User: The target is a DUF3861 domain-containing protein from Pseudomonadota: MKQHRYQITVEHLADAHGNPSTHAEPLRFEAGNHDDILAIAGRMRSRGEFPPDTANALAVGLKLFSEVMLENRGHPLFVDFAPHFRAFMQHLKNGAQRSGADATAAEAAPGSDPQ

The starting design is a 94-residue minibinder: SKFKLLRKIKEFFSRKELVEMYDKFAEENFDVEDQLFEGEDYYEFLELLVKIINKKKGENFDLAKVSKEELEALFDLVDEIQEEVKEKRRKERQ

Predicted complex (target, then binder):
């Protein structure tokens, strides 16, 4: 088995009105993932597309969701969604290239920004 | 009987073929040194292999229906292949 092992904790701090939380305990559970979520969160922050906590939330949420979908591909919730998620993942991968090595390729195309 | 798809993949493709196929698949889809979706990439590669086997042998394997145990064994195989691709690319850059 090739999964990293995580404990996930969700602590409610305040409600939408700013009142202190009424939840006595955080939600805690274990989850496996085929990727190093902490390293991915770091790479997402380094890309600079989002504020750091937005990048963290995107990385964590995306990896947790994708692992559930990967392990439940035949479930009715995911059967028709999988191609759309694959397309999203490709756009995210291309964004990594754009913010790093590939950003100049789009600019270099003749006529893409004619002046 | 146990792990039928894994056995069929190993029967159909040599290790060298799998490494070359994965190398091309990776070149077209992601950076093996900076991979964001390892599990999804492994799954997508396995779907490609299943498609080829089904077409060539008239089989009807469905990767979504294999047991969790077999899927993890399939992932172990792809992980080994990916490590060989990384090593191959490292040698080519040296």
């Amino acid at each position: 088995m090739k999964q990293h092992r995580y404990q996930i904790t969700v602590e409610h701090l305040a409600d939408a009105h700013g009142n202190p939380s009424t939840h006595a305990e955080p939600l805690r559970f274990e989850a496996g993932n085929h990727d190093d979520i902490l390293a991915i969160a770091g790479r997402m922050r380094s890309r600079g597309e989002f504020p750091p906590d937005t990048a963290n939330a995107l990385a964590v949420g995306l990896k947790l969701f994708s692992e559930v979908m990967l392990e439940n591909r035949g479930h009715p919730l995911f059967v028709d969604f999988a191609p759309h998620f694959r397309a999203f993942m490709q756009h995210l991968k291309n964004g990594a290239q754009r913010s790093g090595a590939d950003a100049t390729a789009a600019e270099a195309a003749p006529g893409s920004d004619p002046q | 009987s146990k792990f039928k798809l894994l056995r069929k993949i190993k029967e159909f493709f040599s290790r060298k073929e799998l490494v070359e196929m994965y190398d091309k698949f990776a070149e077209e889809n992601f950076d093996v040194e900076d991979q964001l979706f390892e599990g999804e990439d492994y799954y997508e590669f396995l779907e490609l292999l299943v498609k080829i086997i089904n077409k060539k042998k008239g089989e009807n394997f469905d990767l979504a229906k294999v047991s969790k145990e077999e899927l993890e064994a399939l992932f172990d195989l792809v992980d080994e292949i990916q490590e060989e691709v990384k090593e191959k690319r490292r040698k080519e850059r040296q």

How does it sit?

Model: Every structure and outcome here is a computed prediction, unconfirmed by experiment. In a binder loop, D34 forms a salt bridge with target R43, L36 rests on target I40, and F37 lies against target K63, M89, L92 and K93. Helix 3 pairs D41 and E47 with target K93 and R86, and sets Y43 against target L70 and R73. From helix 4, F75 covers target H34 and L70. Each trial is compared with the reference, the best design so far.

User: What does D76→W do in helix 4?

Model: Predicted affinity holds about level, so the reference stays. Tryptophan leans on target K2 as aspartate does, with no evident benefit from its bulk.

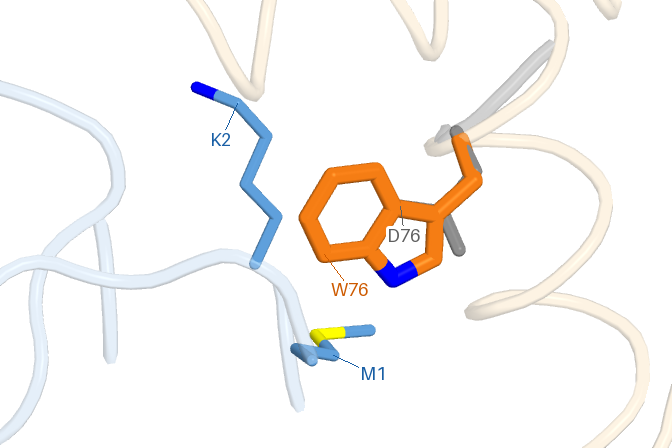
D76→W is shown near target M1 and K2, with the old side chain gray, the new one orange and target residues blue. Here and below, any dashes link polar atoms that lie close in one sampled model; the text counts only contacts that most of the models share.

User: And D34→W/Q35→D/F37→D in the loop?

Model: The modelled interface is about as good, and the mutations are dropped. W34 trades a salt bridge for broad packing that includes target R43 and M44. Position 35 loses its backbone hydrogen bond to target R43, while D37 sheds packing but pairs with target K93. Gains and losses may cancel.

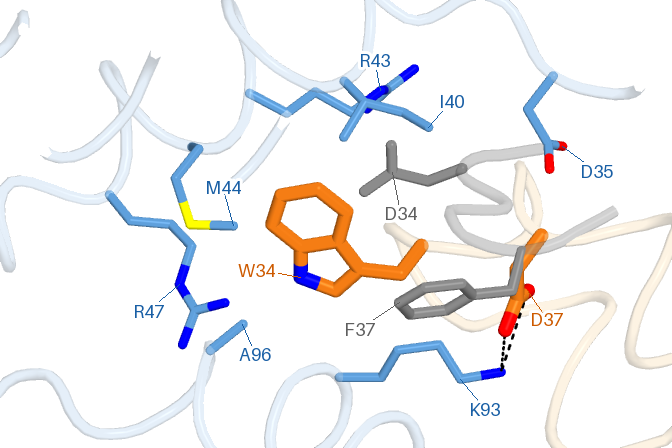
F37→D and D34→W appear among target residues including R43, M44 and K93.

User: What about E38→T/E47→R in helix 3?

Model: Predicted affinity rises, making this the reference. T38 keeps the backbone hydrogen bond to target D35 and replaces a repelling carboxylate with a hydroxyl that also bonds to it. R47 exchanges a salt bridge with target R86 for a like-charge approach, so threonine seems the likelier contributor, though it is not isolated.

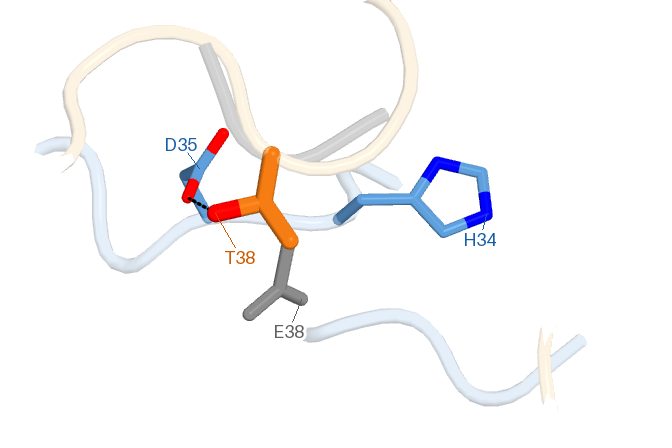
E38→T sits beside target H34 and D35.

User: How does R47→Y/E72→H fare?

Model: The modelled interface deteriorates, and neither mutation is kept. Y47 removes the like charge near target R86 but finds no lasting partner, while H72 in helix 4 settles against target M1. The binder also shifts and E40 leaves target S66, which obscures the cause.

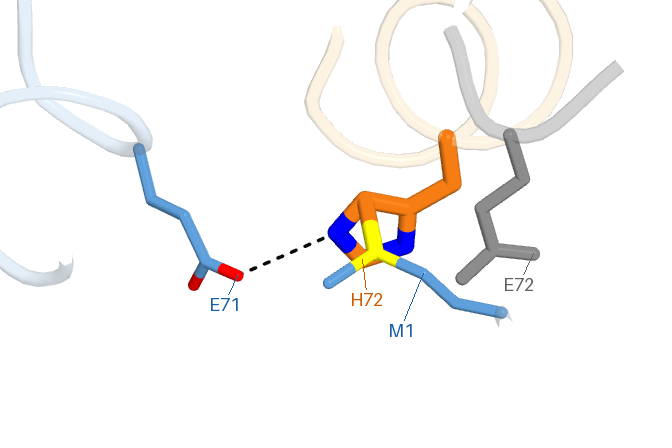
E72→H is drawn with target M1 and E71.

User: And T38→K/Y42→F/L63→V?

Model: Predicted affinity hardly moves, and the reference stands. K38 and F42 meet target M1, and the loop backbone at V63 bonds to target R73. These additions may offset the lost hydroxyl bond to target D35.

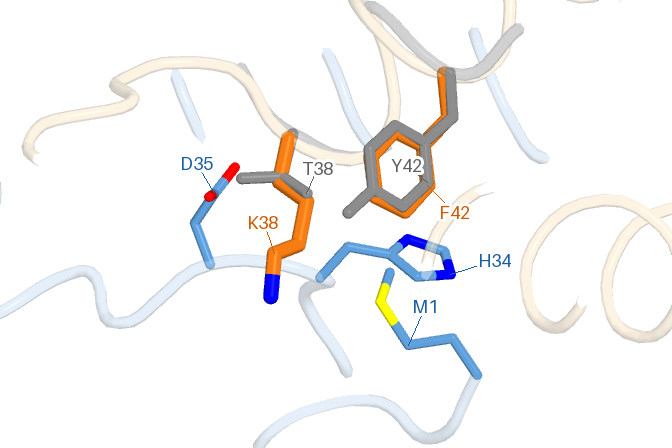
T38→K and Y42→F appear with target M1, H34 and D35.

User: What follows from L36→E/E44→Q/E72→M?

Model: Predicted affinity falls, so the set is discarded. E36 gains a salt bridge with target R43 but lacks leucine's contact with target L92. Q44 loses the bridge to target R86, and M72 only grazes the target. A charge beside the nonpolar target I40 may be costly, as may the missing bridge.

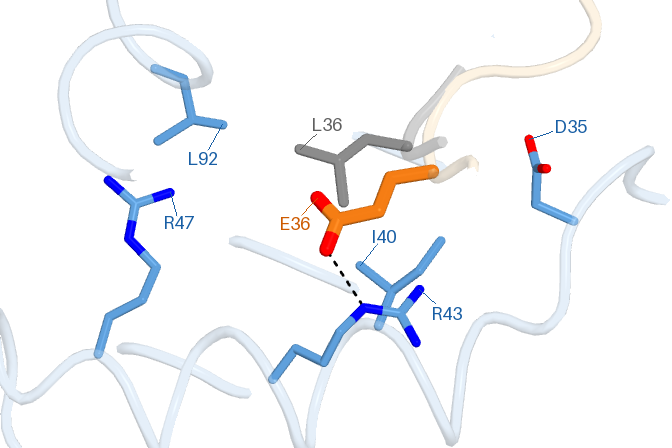
L36→E is shown with target residues including I40, R43 and L92.

User: What about D34→Y/T38→Q?

Model: The modelled interface deteriorates, leaving the reference in place. Y34 touches target R43 without a salt bridge, and Q38 holds target D35 by its backbone alone. Nearby L36 slips off target I40. The shorter polar side chains may anchor this stretch better.

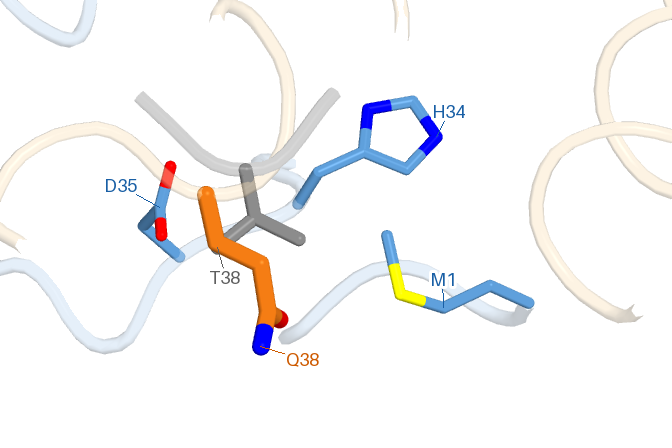
T38→Q lies near target M1, H34 and D35.

User: And A64→E, in the loop before helix 4?

Model: Predicted affinity is essentially unchanged, and alanine stays. Either residue only brushes target R73, and the added charge forms no salt bridge.

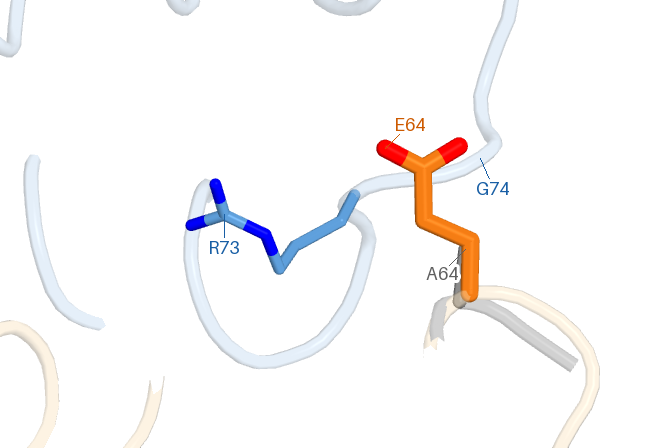
A64→E is drawn beside target R73 and G74.

User: What does G39→A do in helix 3?

Model: The modelled interface improves, and A39 joins the reference. Where glycine scarcely reaches the target, the new methyl rests against target H34; binder L71 also gains contact with target R73. Alanine probably fills a small gap and may steady the helix.

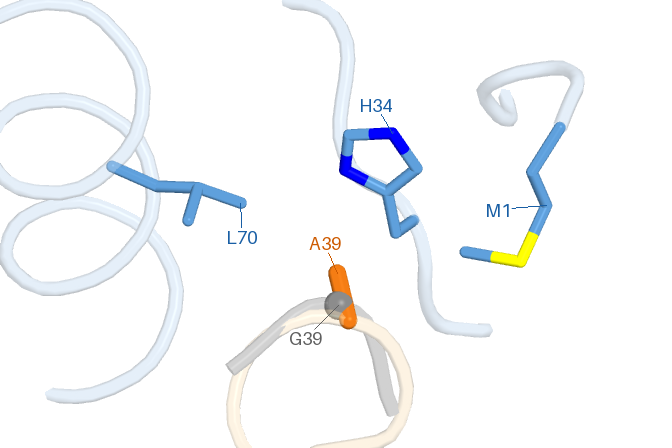
G39→A appears with target M1, H34 and L70.

User: How about T38→K/E40→L/V66→D?

Model: Predicted affinity falls, and none carries forward. L40 reaches target F85 but gives up a salt bridge to target K63 and a hydrogen bond to target S66. K38 loses the hydroxyl bond to target D35, while D66 retains the loop's backbone bond to target R73. The lost polar contacts plausibly outweigh the new packing.

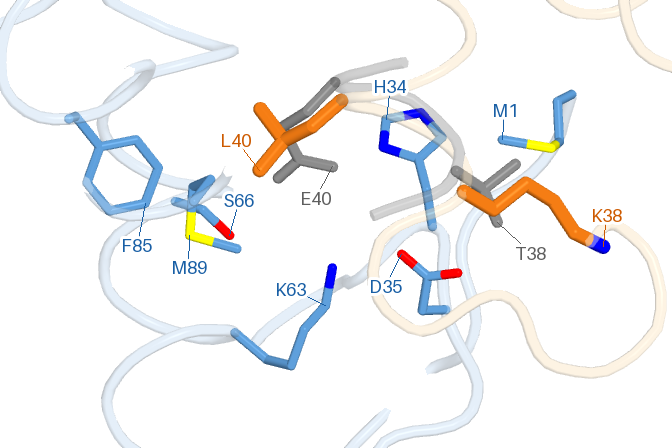
E40→L and T38→K are shown with target residues including D35, K63, S66 and F85.

User: And E40→Y?

Model: The modelled interface deteriorates, so the reference is unchanged. The ring lies against target F85, R86 and M89 and removes an acid near target D35 and E67. Apparently that does not repay the lost bonds to target K63 and S66.

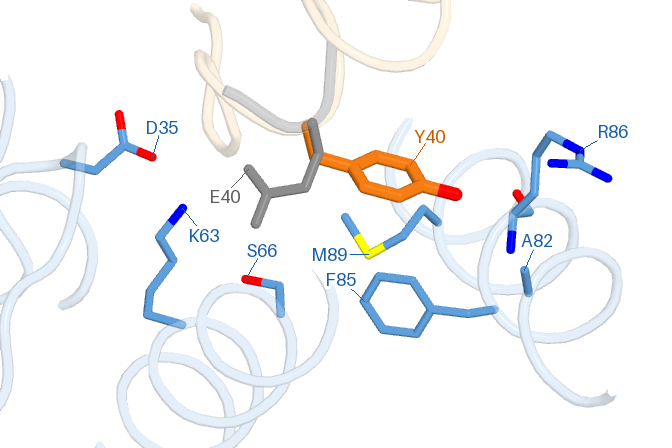
E40→Y sits among target residues including K63, S66, F85 and M89.

User: What happens with K24→E/E40→Y/K68→N?

Model: Predicted affinity rises, and all three enter the reference. N68 in helix 4 hydrogen-bonds to target R73 and the backbone of target E71, where lysine has no stable contact. Y40 packs against target F85, R86, M89 and K93 and bonds to the backbone of target R86. Position 24 in helix 2 stays off the interface. Since tyrosine alone does worse, the gain seems to need its companions, most plausibly N68.

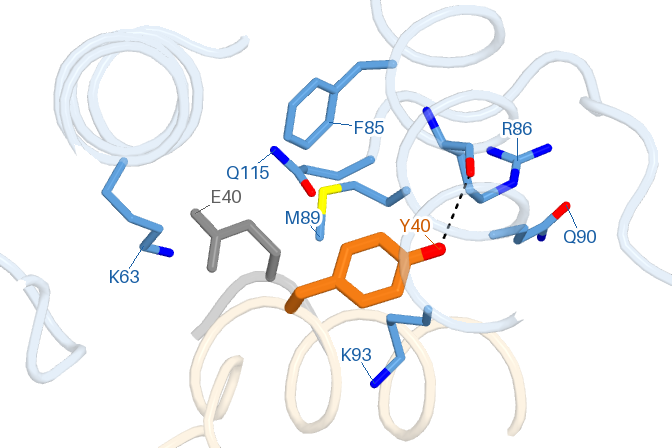
E40→Y is drawn with target residues including F85, R86, M89 and K93.

User: What about Y42→F by itself?

Model: The modelled interface is much the same, and tyrosine remains. Both rings touch target M1, suggesting the hydroxyl matters little.

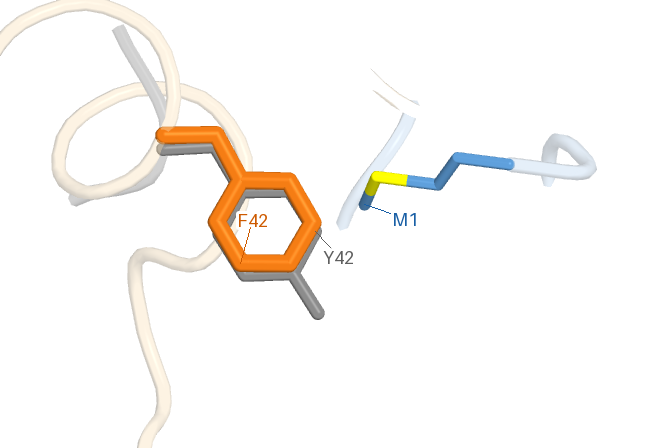
Y42→F appears beside target M1.

User: And A39→Q/F75→Y?

Model: Predicted affinity falls, and the pair is set aside. Q39 adds hydrogen bonds to target H34, K63 and E67 and reaches target L70, but binder Y75 and L71 both lose that leucine. Glutamine may crowd the site, or the added hydroxyl may suit this nonpolar patch poorly.

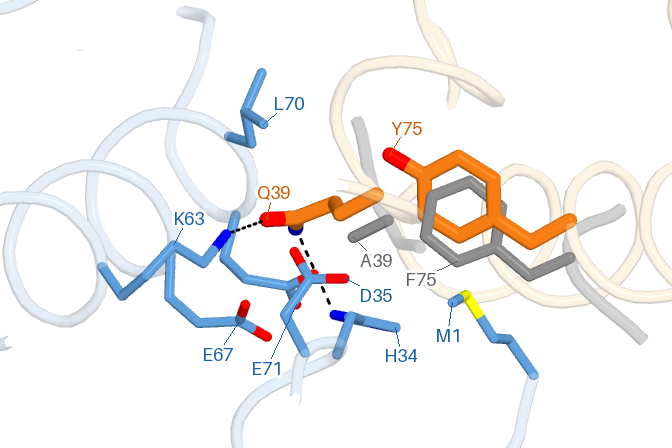
A39→Q and F75→Y are shown with target residues including H34, K63, E67 and L70.

User: What does D34→N/D41→L/L71→P do?

Model: The modelled interface deteriorates sharply, and the reference stays. The binder has no reliable placement, so new contacts cannot be read. The mutations remove the acids that pair with target R43 and K93, and the leucine against target L70 becomes a proline that could distort helix 4.

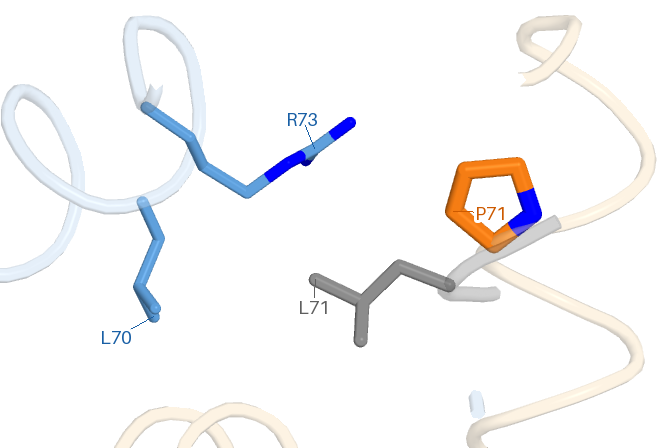
L71→P is drawn with target L70 and R73.

User: How does D34→E/Y43→K/F75→Q fare?

Model: Predicted affinity falls steeply, and nothing is kept. Again the binding position is uncertain. E34 preserves the charge that pairs with target R43, so losing both aromatic rings around target L70 is the more likely cause.

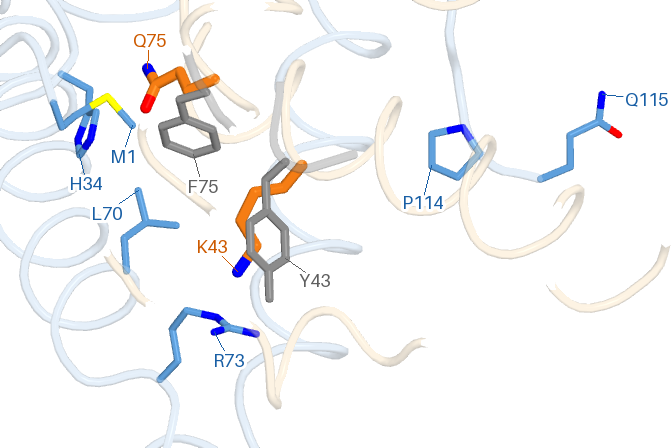
Y43→K and F75→Q appear with target residues including H34, L70 and R73.

User: And F37→D/T38→K/A39→G?

Model: There is a large fall in predicted affinity, so the reference holds. D37 bonds to target K63 and S66, but abandons the ring's packing on target I40, L62, M89 and L92 and brings a like charge near target D35. K38 loses the hydroxyl bond to that aspartate, and G39 nearly lets go of target H34. An earlier trial tolerates D37 alongside W34, so the damage may reflect combined losses without replacement packing.

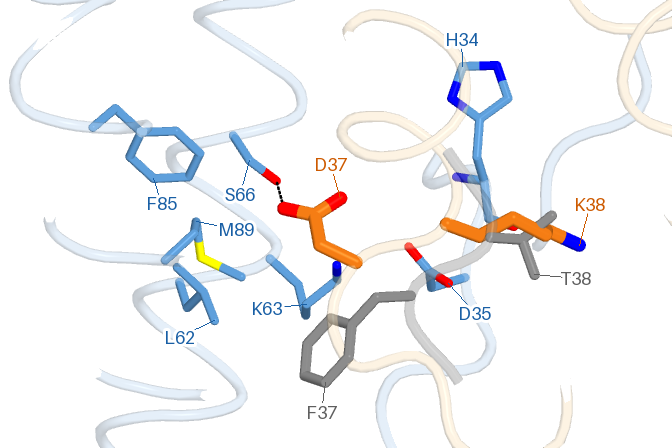
F37→D and T38→K are shown with target residues including D35, K63, S66 and M89.

User: Which design is best overall?

Model: The one carrying K24→E/E38→T/G39→A/E40→Y/E47→R/K68→N, whose interface is confidently modelled and far better than at the start: SKFKLLRKIKEFFSRKELVEMYDEFAEENFDVEDQLFTAYDYYEFLRLLVKIINKKKGENFDLAKVSNEELEALFDLVDEIQEEVKEKRRKERQ

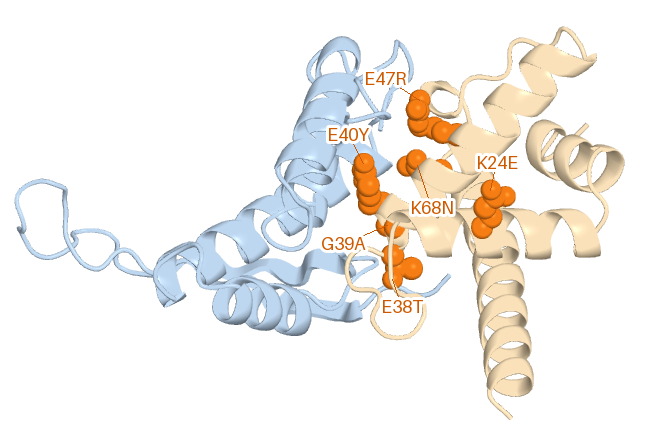
The final complex shows the target in pale blue and the binder in pale orange, with side chains changed from the start as orange spheres.

User: What does this target want from a binder?

Model: The predictions favor nonpolar cover in two areas. L36 and F37 lie over target I40, with F37 extending to target L62, M89 and L92, while Y43, L71 and F75 surround target L70. Between them, they favor a short hydrogen-bonding side chain at 38 for target D35 and alanine at 39 against target H34, the one gain traced to a single mutation.

Acids at 34 and 41 complement target R43 and K93. Tyrosine at 40 is favored only in company, here with E24 and with N68, which bonds to target E71 and R73.

Mostly on the evidence of combined mutations, the predictions disfavor an acid at 36 or 38, polar replacements at 43 and 75, proline at 71, and giving up the polar bonds of E40 without support elsewhere.